The target was a phage tail assembly protein from Thermodesulfobacteriota, possibly a single domain of the full protein. Its binding site combined helices, strands and loops, and was rich in acidic side chains.

Target sequence: MRTVDIELKYPVTVDGHEYKKLSMRAPKVRDQIVAQKASGKEEMELTLFANLCEITPDVLEELELADYSQLHSAYHDFLS

Starting antibody Fv: VH: QVQLQESGPGLVKPSETLSLTCTVSGGSVRSHYSSWIRQPPGKGLEWIGYIDLYGGTNYNPSLRSRVTISVDTSKNQFSLKLSSVTAADTAVYYCARVTALRYQGGFSIAIWGQGTMVTVSS VL: DIQMTQSPSSLSASVGDRVTITCQASQDISTYLNWYQQKPGKAPKLLIYDASSLLTGVPSRFSGSGSGTDFTFTISSLQPEDIATYYCQQGGSPPLTFGLGTKVDIK

The two are predicted to dock like this:
Amino acid sequence: MRTVDIELKYPVTVDGHEYKKLSMRAPKVRDQIVAQKASGKEEMELTLFANLCEITPDVLEELELADYSQLHSAYHDFLS
Amino acid sequence: QVQLQESGPGLVKPSETLSLTCTVSGGSVRSHYSSWIRQPPGKGLEWIGYIDLYGGTNYNPSLRSRVTISVDTSKNQFSLKLSSVTAADTAVYYCARVTALRYQGGFSIAIWGQGTMVTVSS
Amino acid sequence: DIQMTQSPSSLSASVGDRVTITCQASQDISTYLNWYQQKPGKAPKLLIYDASSLLTGVPSRFSGSGSGTDFTFTISSLQPEDIATYYCQQGGSPPLTFGLGTKVDIK
Repeated sequence: MRTVDIELKYPVTVDGHEYKKLSMRAPKVRDQIVAQKASGKEEMELTLFANLCEITPDVLEELELADYSQLHSAYHDFLS
Repeated sequence: QVQLQESGPGLVKPSETLSLTCTVSGGSVRSHYSSWIRQPPGKGLEWIGYIDLYGGTNYNPSLRSRVTISVDTSKNQFSLKLSSVTAADTAVYYCARVTALRYQGGFSIAIWGQGTMVTVSS
Repeated sequence: DIQMTQSPSSLSASVGDRVTITCQASQDISTYLNWYQQKPGKAPKLLIYDASSLLTGVPSRFSGSGSGTDFTFTISSLQPEDIATYYCQQGGSPPLTFGLGTKVDIK
């Protein structure tokens, strides 16, 4: 299974759990179908990335935008 | 900051359905997996199941034929129904939010409700 | 189902003692092992996740180690407020399963 690691420049803590690194798996069509259940484009992308990283969405909501941008780049690299 | 509060009847008759609700405050039921755990008096902890953000469920095989967990996003609540109860279902029932983290310990249970005692008695 | 064998079932120790509790999984769970403290009449409280990571706000006298199937929980210097039952829990594969608990008392 193809994955990529993302080292967070600004670690976050959610419910007492510290996140220093995320790992995104290559997206499949099923992942998009699951994400389409979200309401709105921003929530859809958060759901997609949370599923690909196998975390809860509130972790992504706490990221600095610089780190979120890394996830966005990793996602699009899988599409090339 | 996130708080969970169980509610429901403390006494249920044998063969009936146990029904509990968990109200989430200080956070969204959409932000985490929602779970139920129970503990018979003087005994250990038994995981009942969880429901993910979009209605996918995973239940303990020992209870799966009798368990339904559901979410009401409009009320910021989730619920447990356990059918055909017997005295063996007497326990403290906890609602909980589960962190699903492949790198961070898989599934962990950071936030628990206070628990509610449910007695199954005729 | 992954069974968790926790030992001892109970222990008594003096204030200041080092306390060790072990937990063994019936199959490899990597580091997906959590430790909880439960005081009488209260909900369990997560202390350690991912085998060795201390939850934010948990005192540093608590620690965990191990991977695979064998895990250890340690209280480096037992305090009166540590009287509780401690549980391990595997989080690697549903159904999520707990050890039977270790009751810790003060002599």

All structures and binding changes described here were predicted by computation, and none was observed experimentally. Numbering is sequential along each chain rather than by an antibody scheme. Binder residues carry a VH or VL prefix, and unprefixed residues belong to the target.

In the starting model, VH R30 formed a salt bridge with E43, CDR-H2 lay against K37, T47 and P57, and CDR-H3 reached H17, Y19, E54 and I55. VL Y49, VL L55 and VL T56 held the stretch from G16 to E18. Each variant was built on the template, meaning the best design up to that point, and compared with it.

VH R97K changed a CDR-H3 arginine that only grazed D15 and D58. Judged against the template, the variant's predicted hold on the target was much firmer. The lysine formed salt bridges with both aspartates, VH S31 gained hydrogen bonds to D58 and E61, and VH Y33 settled against T56. The compact ammonium group probably fitted between the carboxylates better than the broad guanidinium had. This variant became the template.

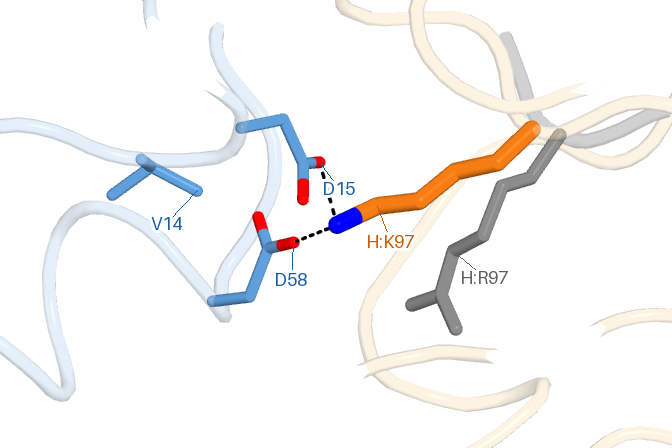
VH R97K near V14, D15 and D58, with the old side chain in gray, the new one in orange and target residues in blue. Here and below, any dashes link polar atoms that lie close in one sampled model; the text counts only contacts that most of the models share.

VH D52Y replaced a CDR-H2 aspartate that had no stable contact with the target. The computed affinity exceeded that of the template. The tyrosine lay against T56 and P57, while VH L53 lost P57 and VH Y54 lost V34 and N51. Covering this uncharged patch with a ring, and removing a negative charge near an acidic surface, probably outweighed those losses. The mutation was carried forward.

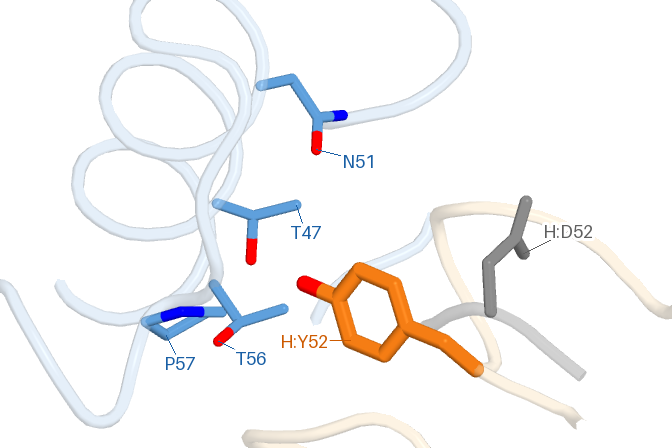
VH D52Y with target T47, N51, T56 and P57.

VH A100Y enlarged a CDR-H3 alanine that brushed Y19, E54 and I55. The variant was predicted to bind about as well as the template. The tyrosine hydrogen-bonded to E54, and VH R102 also came against that glutamate. Such bonds may do little more than replace bonds to water. The template was unchanged.

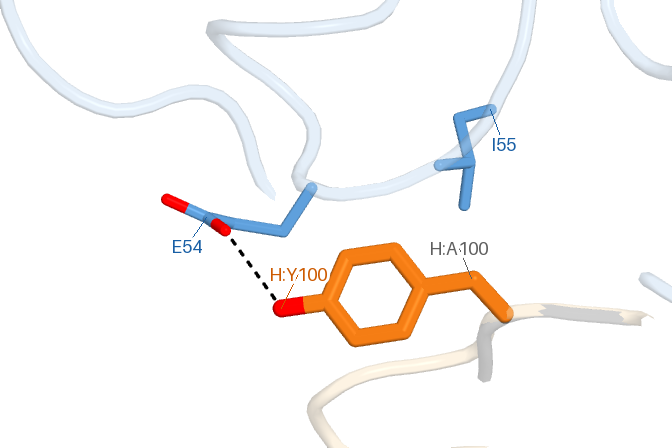
VH A100Y with target E54 and I55.

VH G105A added a methyl group to a CDR-H3 glycine in marginal contact with E54. The predicted change in binding was a decrease. The alanine made no lasting target contact, which explained little; the loop may have needed a backbone conformation that glycine adopts more easily. The glycine was kept.

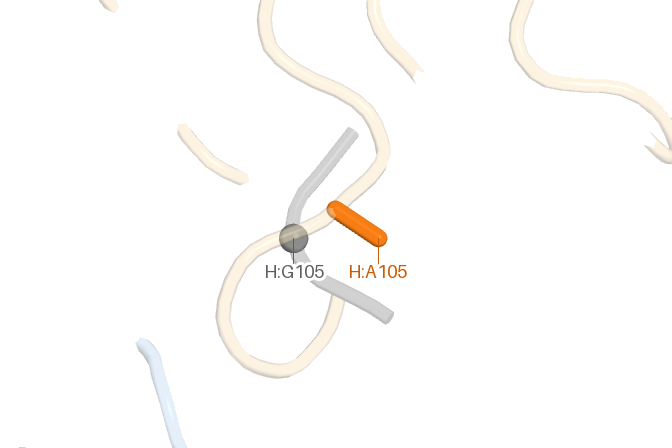
VH G105A, with no target residue close enough to be drawn.

VH T99V swapped a hydroxyl for a methyl on a CDR-H3 residue resting against H17. The modelled hold on the target was neither firmer nor looser than the template's. Valine kept H17 and reached D15, but VH A110 lost D15 and VH S31 lost its bond to E61. The hydroxyl seemed dispensable, and the template stayed as it was.

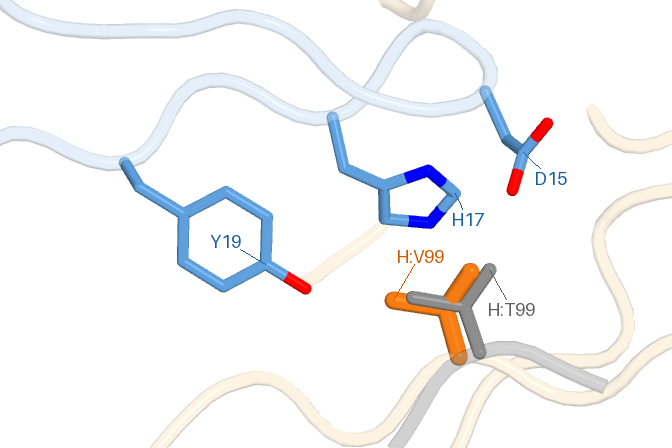
VH T99V with target D15, H17 and Y19.

VH Y33H and VH Y54E were made together. The first tyrosine, in CDR-H1, touched T56, and the second, in CDR-H2, lay across K37, A38 and T47. The predicted affinity fell far below that of the template. The histidine still touched T56, but the glutamate reached only V34, and VH Y52 lost T56. Trading a broad ring for a carboxylate near E43 was a plausible cause, although neither mutation was tested alone. Both were discarded.

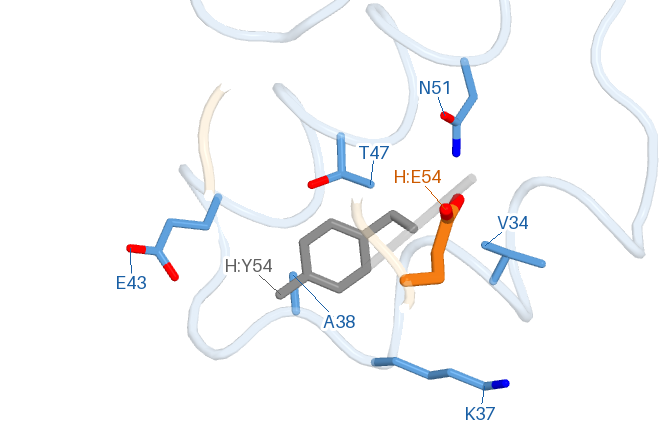
VH Y54E with target V34, K37, A38, E43, T47 and N51.

VH R30Q and VH L101V altered the CDR-H1 arginine paired with E43 and a CDR-H3 leucine touching H17. In predicted binding, the variant was essentially no different from the template. The glutamine only skimmed E43, and the valine only skimmed Y19. Neither original contact appeared essential, unless the two effects cancelled. The pair was not adopted.

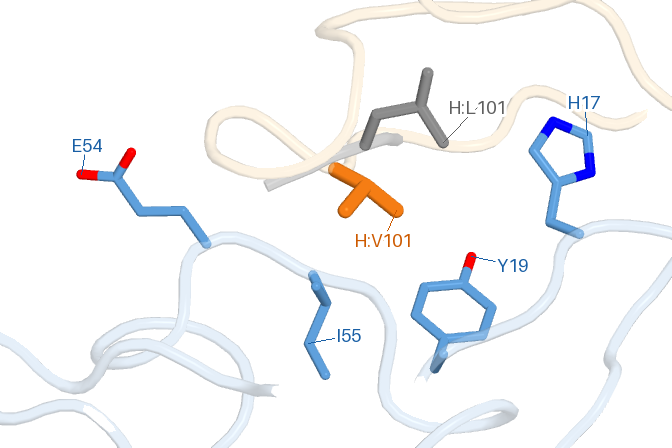
VH L101V with target H17, Y19, E54 and I55.

VH S31I replaced a CDR-H1 serine that lay against D58, shared a backbone hydrogen bond with it and also bonded to E61. Computed binding decreased. Isoleucine touched P57 and D58 but made neither hydrogen bond, and VH Y52 lost T56. Its branched side chain may have pushed the backbones apart, a cost that a new salt bridge from VH R102 to E54 evidently did not offset. The serine stayed.

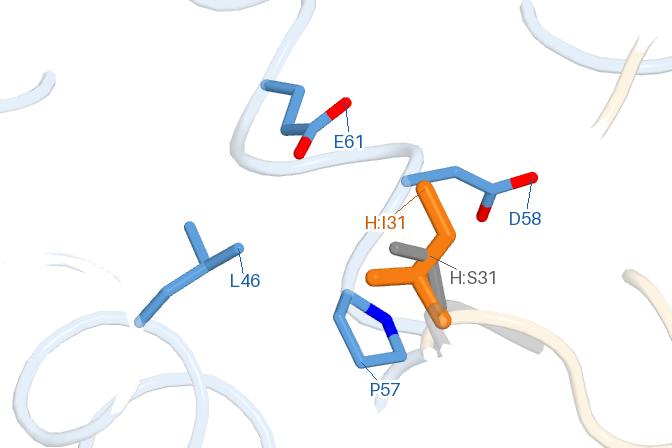
VH S31I with target L46, P57, D58 and E61.

VH K97H and VH Y103E changed the lysine bridging D15 and D58 and a CDR-H3 tyrosine lying against S23. The variant's predicted hold was far looser than the template's. The histidine made no persistent target contact. The glutamate formed a salt bridge with K21 but also sat near the like-charged D5. Losing both lysine salt bridges to a shorter, mostly neutral side chain was the likeliest cause, though this pair did not isolate it. Neither mutation was kept.

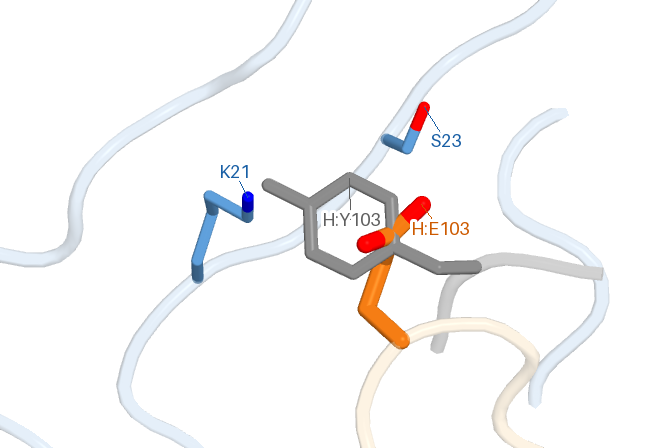
VH Y103E with target K21 and S23, showing the old binder laid onto the new pose.

VH A100Y and VH S108D combined two CDR-H3 changes, at the alanine that brushed Y19, E54 and I55 and at a serine hydrogen-bonded to H17. The modelled affinity exceeded that of the template. The tyrosine bonded to E54 and touched I55, while the aspartate kept the bond to H17 and fitted more closely against it. Since VH A100Y alone had been neutral, the gain probably came from the aspartate, a good acceptor for a histidine NH, or from the combination. Both mutations entered the template.

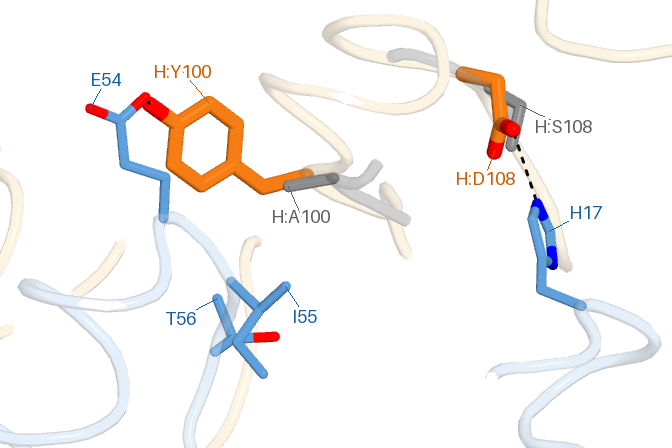
VH A100Y and VH S108D with target H17, E54, I55 and T56.

VH S31R lengthened the serine that contacted P57, D58 and E61. The variant was predicted to be about as strong a binder as the template. Arginine formed salt bridges with E43 and E61 and preserved the backbone bond to D58, while VH Y52 lost T56. The new ion pairs may have only repaid the cost of desolvating and ordering a long side chain. The template was retained.

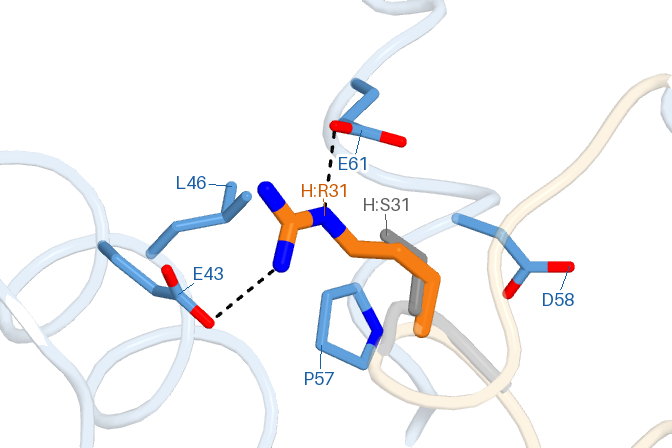
VH S31R with target E43, L46, P57, D58 and E61.

VH T99N put an amide in place of the threonine beside H17. The prediction showed no appreciable change in binding. Asparagine kept H17 and hydrogen-bonded to Y19. VH L101 also reached I55, VH R102 bonded to the E54 backbone, and VH Q104 to that of E18. Together with the valine result, this suggested that a modest side chain touching H17 sufficed, whatever its polarity. The threonine remained.

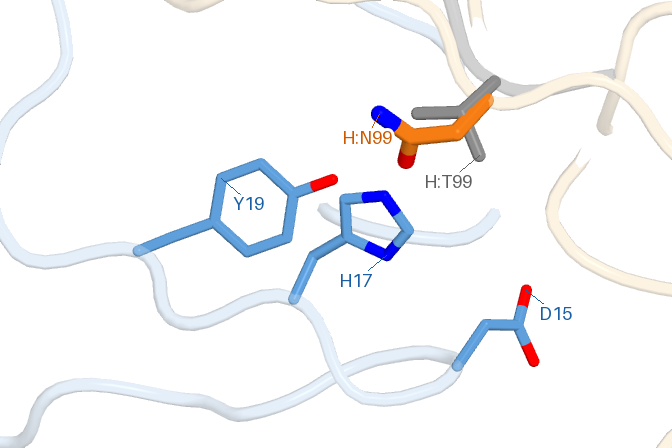
VH T99N with target D15, H17 and Y19.

VH K97R restored the starting arginine where lysine paired with D15 and D58. Against the template, the computed hold was much looser. Arginine again only grazed the aspartates, and VH S31 lost its bonds to D58 and E61. This mirrored the first variant, implying that positive charge alone was insufficient and that the lysine's geometry also helped seat CDR-H1. The lysine was kept.

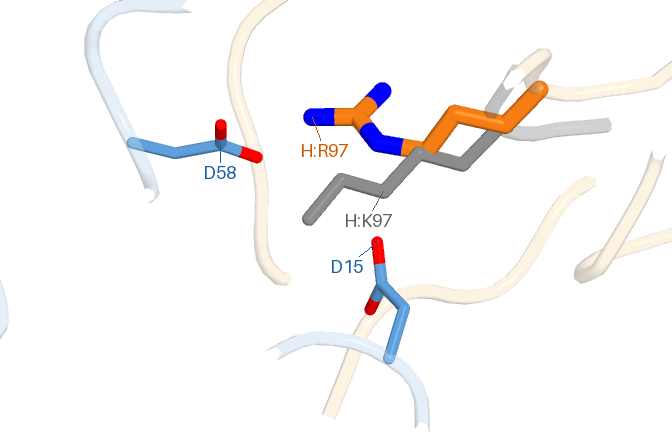
VH K97R with target D15 and D58.

VH L101N gave a polar side chain to the CDR-H3 position where leucine lay against H17 and Y19. The predicted affinity surpassed the template's. Asparagine touched I55 instead, and VH R102 gained a backbone hydrogen bond with E54. Similar contacts had appeared in the neutral VH S31R and VH T99N variants, so they did not fully explain the gain. An amide may have suited this spot better than either leucine or valine. This variant became the template.

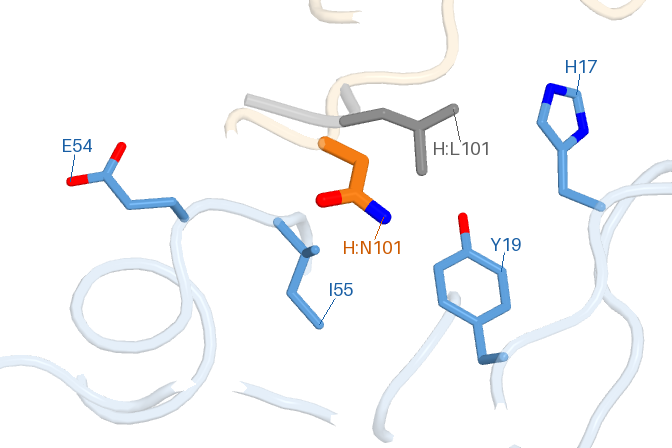
VH L101N with target H17, Y19, E54 and I55.

VH S31G and VH Y103E changed the serine touching P57, D58 and E61 and the tyrosine touching S23 and E54. Modelled binding was much the same as the template's. Glycine kept only the backbone bond to D58, the glutamate touched only S23, and VH R102 lost its salt bridge with E54. Barring compensation, this suggested that the backbone bond mattered most at VH position 31, and that VH K97H had driven the earlier loss. Neither mutation was adopted.

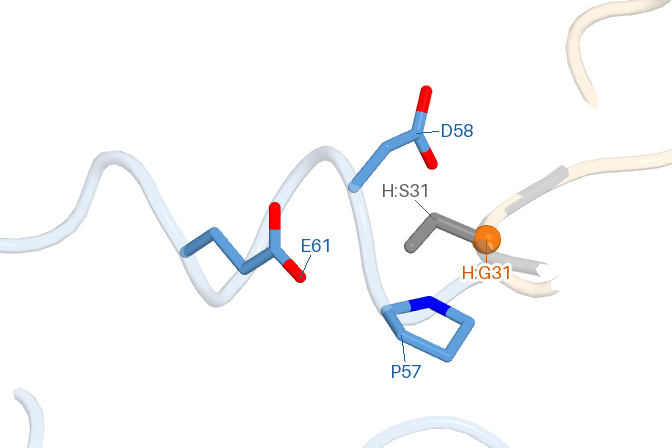
VH S31G with target P57, D58 and E61.

VH Y103F removed the hydroxyl from that same tyrosine beside S23 and E54. Predicted binding was essentially unchanged. Phenylalanine kept both contacts and added M1, while VH R102 came near the like-charged R25. The hydroxyl apparently contributed little, and the template stood.

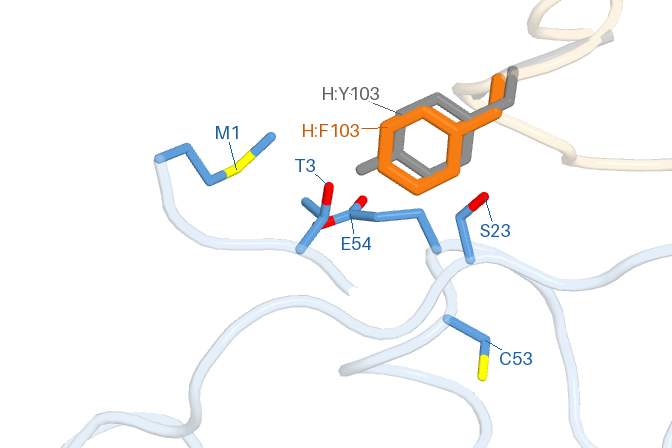
VH Y103F with target M1, T3, S23, C53 and E54.

The best design overall carried VH D52Y, VH R97K, VH A100Y, VH L101N and VH S108D. It was predicted to bind far more strongly than the starting antibody, with a confidently modelled interface.

Final Fv: VH: QVQLQESGPGLVKPSETLSLTCTVSGGSVRSHYSSWIRQPPGKGLEWIGYIYLYGGTNYNPSLRSRVTISVDTSKNQFSLKLSSVTAADTAVYYCAKVTYNRYQGGFDIAIWGQGTMVTVSS VL: DIQMTQSPSSLSASVGDRVTITCQASQDISTYLNWYQQKPGKAPKLLIYDASSLLTGVPSRFSGSGSGTDFTFTISSLQPEDIATYYCQQGGSPPLTFGLGTKVDIK

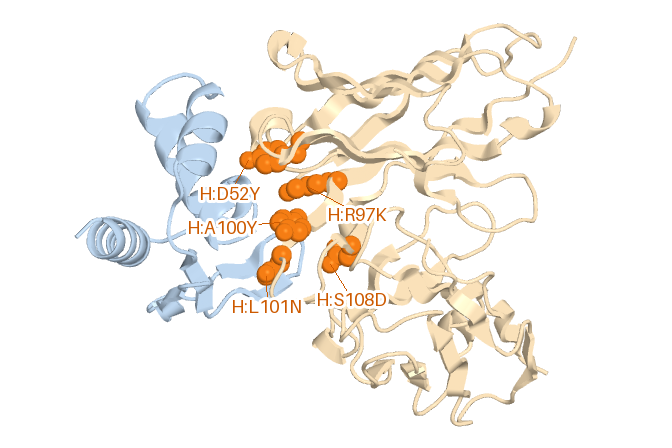
The final complex, with the target in pale blue, the binder in pale orange and side chains that differ from the start as orange spheres.

For this target, the predictions favored above all a lysine at VH 97 bridging D15 and D58. They also favored an aromatic ring at VH 52 over T56 and P57, asparagine at VH 101 beside I55, and aspartate at VH 108 against H17 together with tyrosine at VH 100 against E54. VH 31 appeared to need a residue that preserved the backbone bond to D58, as serine, glycine and arginine did. The VL contacts with G16 to E18 persisted but were never varied, while VH 30, VH 99 and VH 103 seemed tolerant, and extra polar contacts often brought no predicted gain. The predictions argued against arginine and probably histidine at VH 97, isoleucine at VH 31, alanine in place of VH G105, and replacing VH Y33 and VH Y54 together with histidine and glutamate.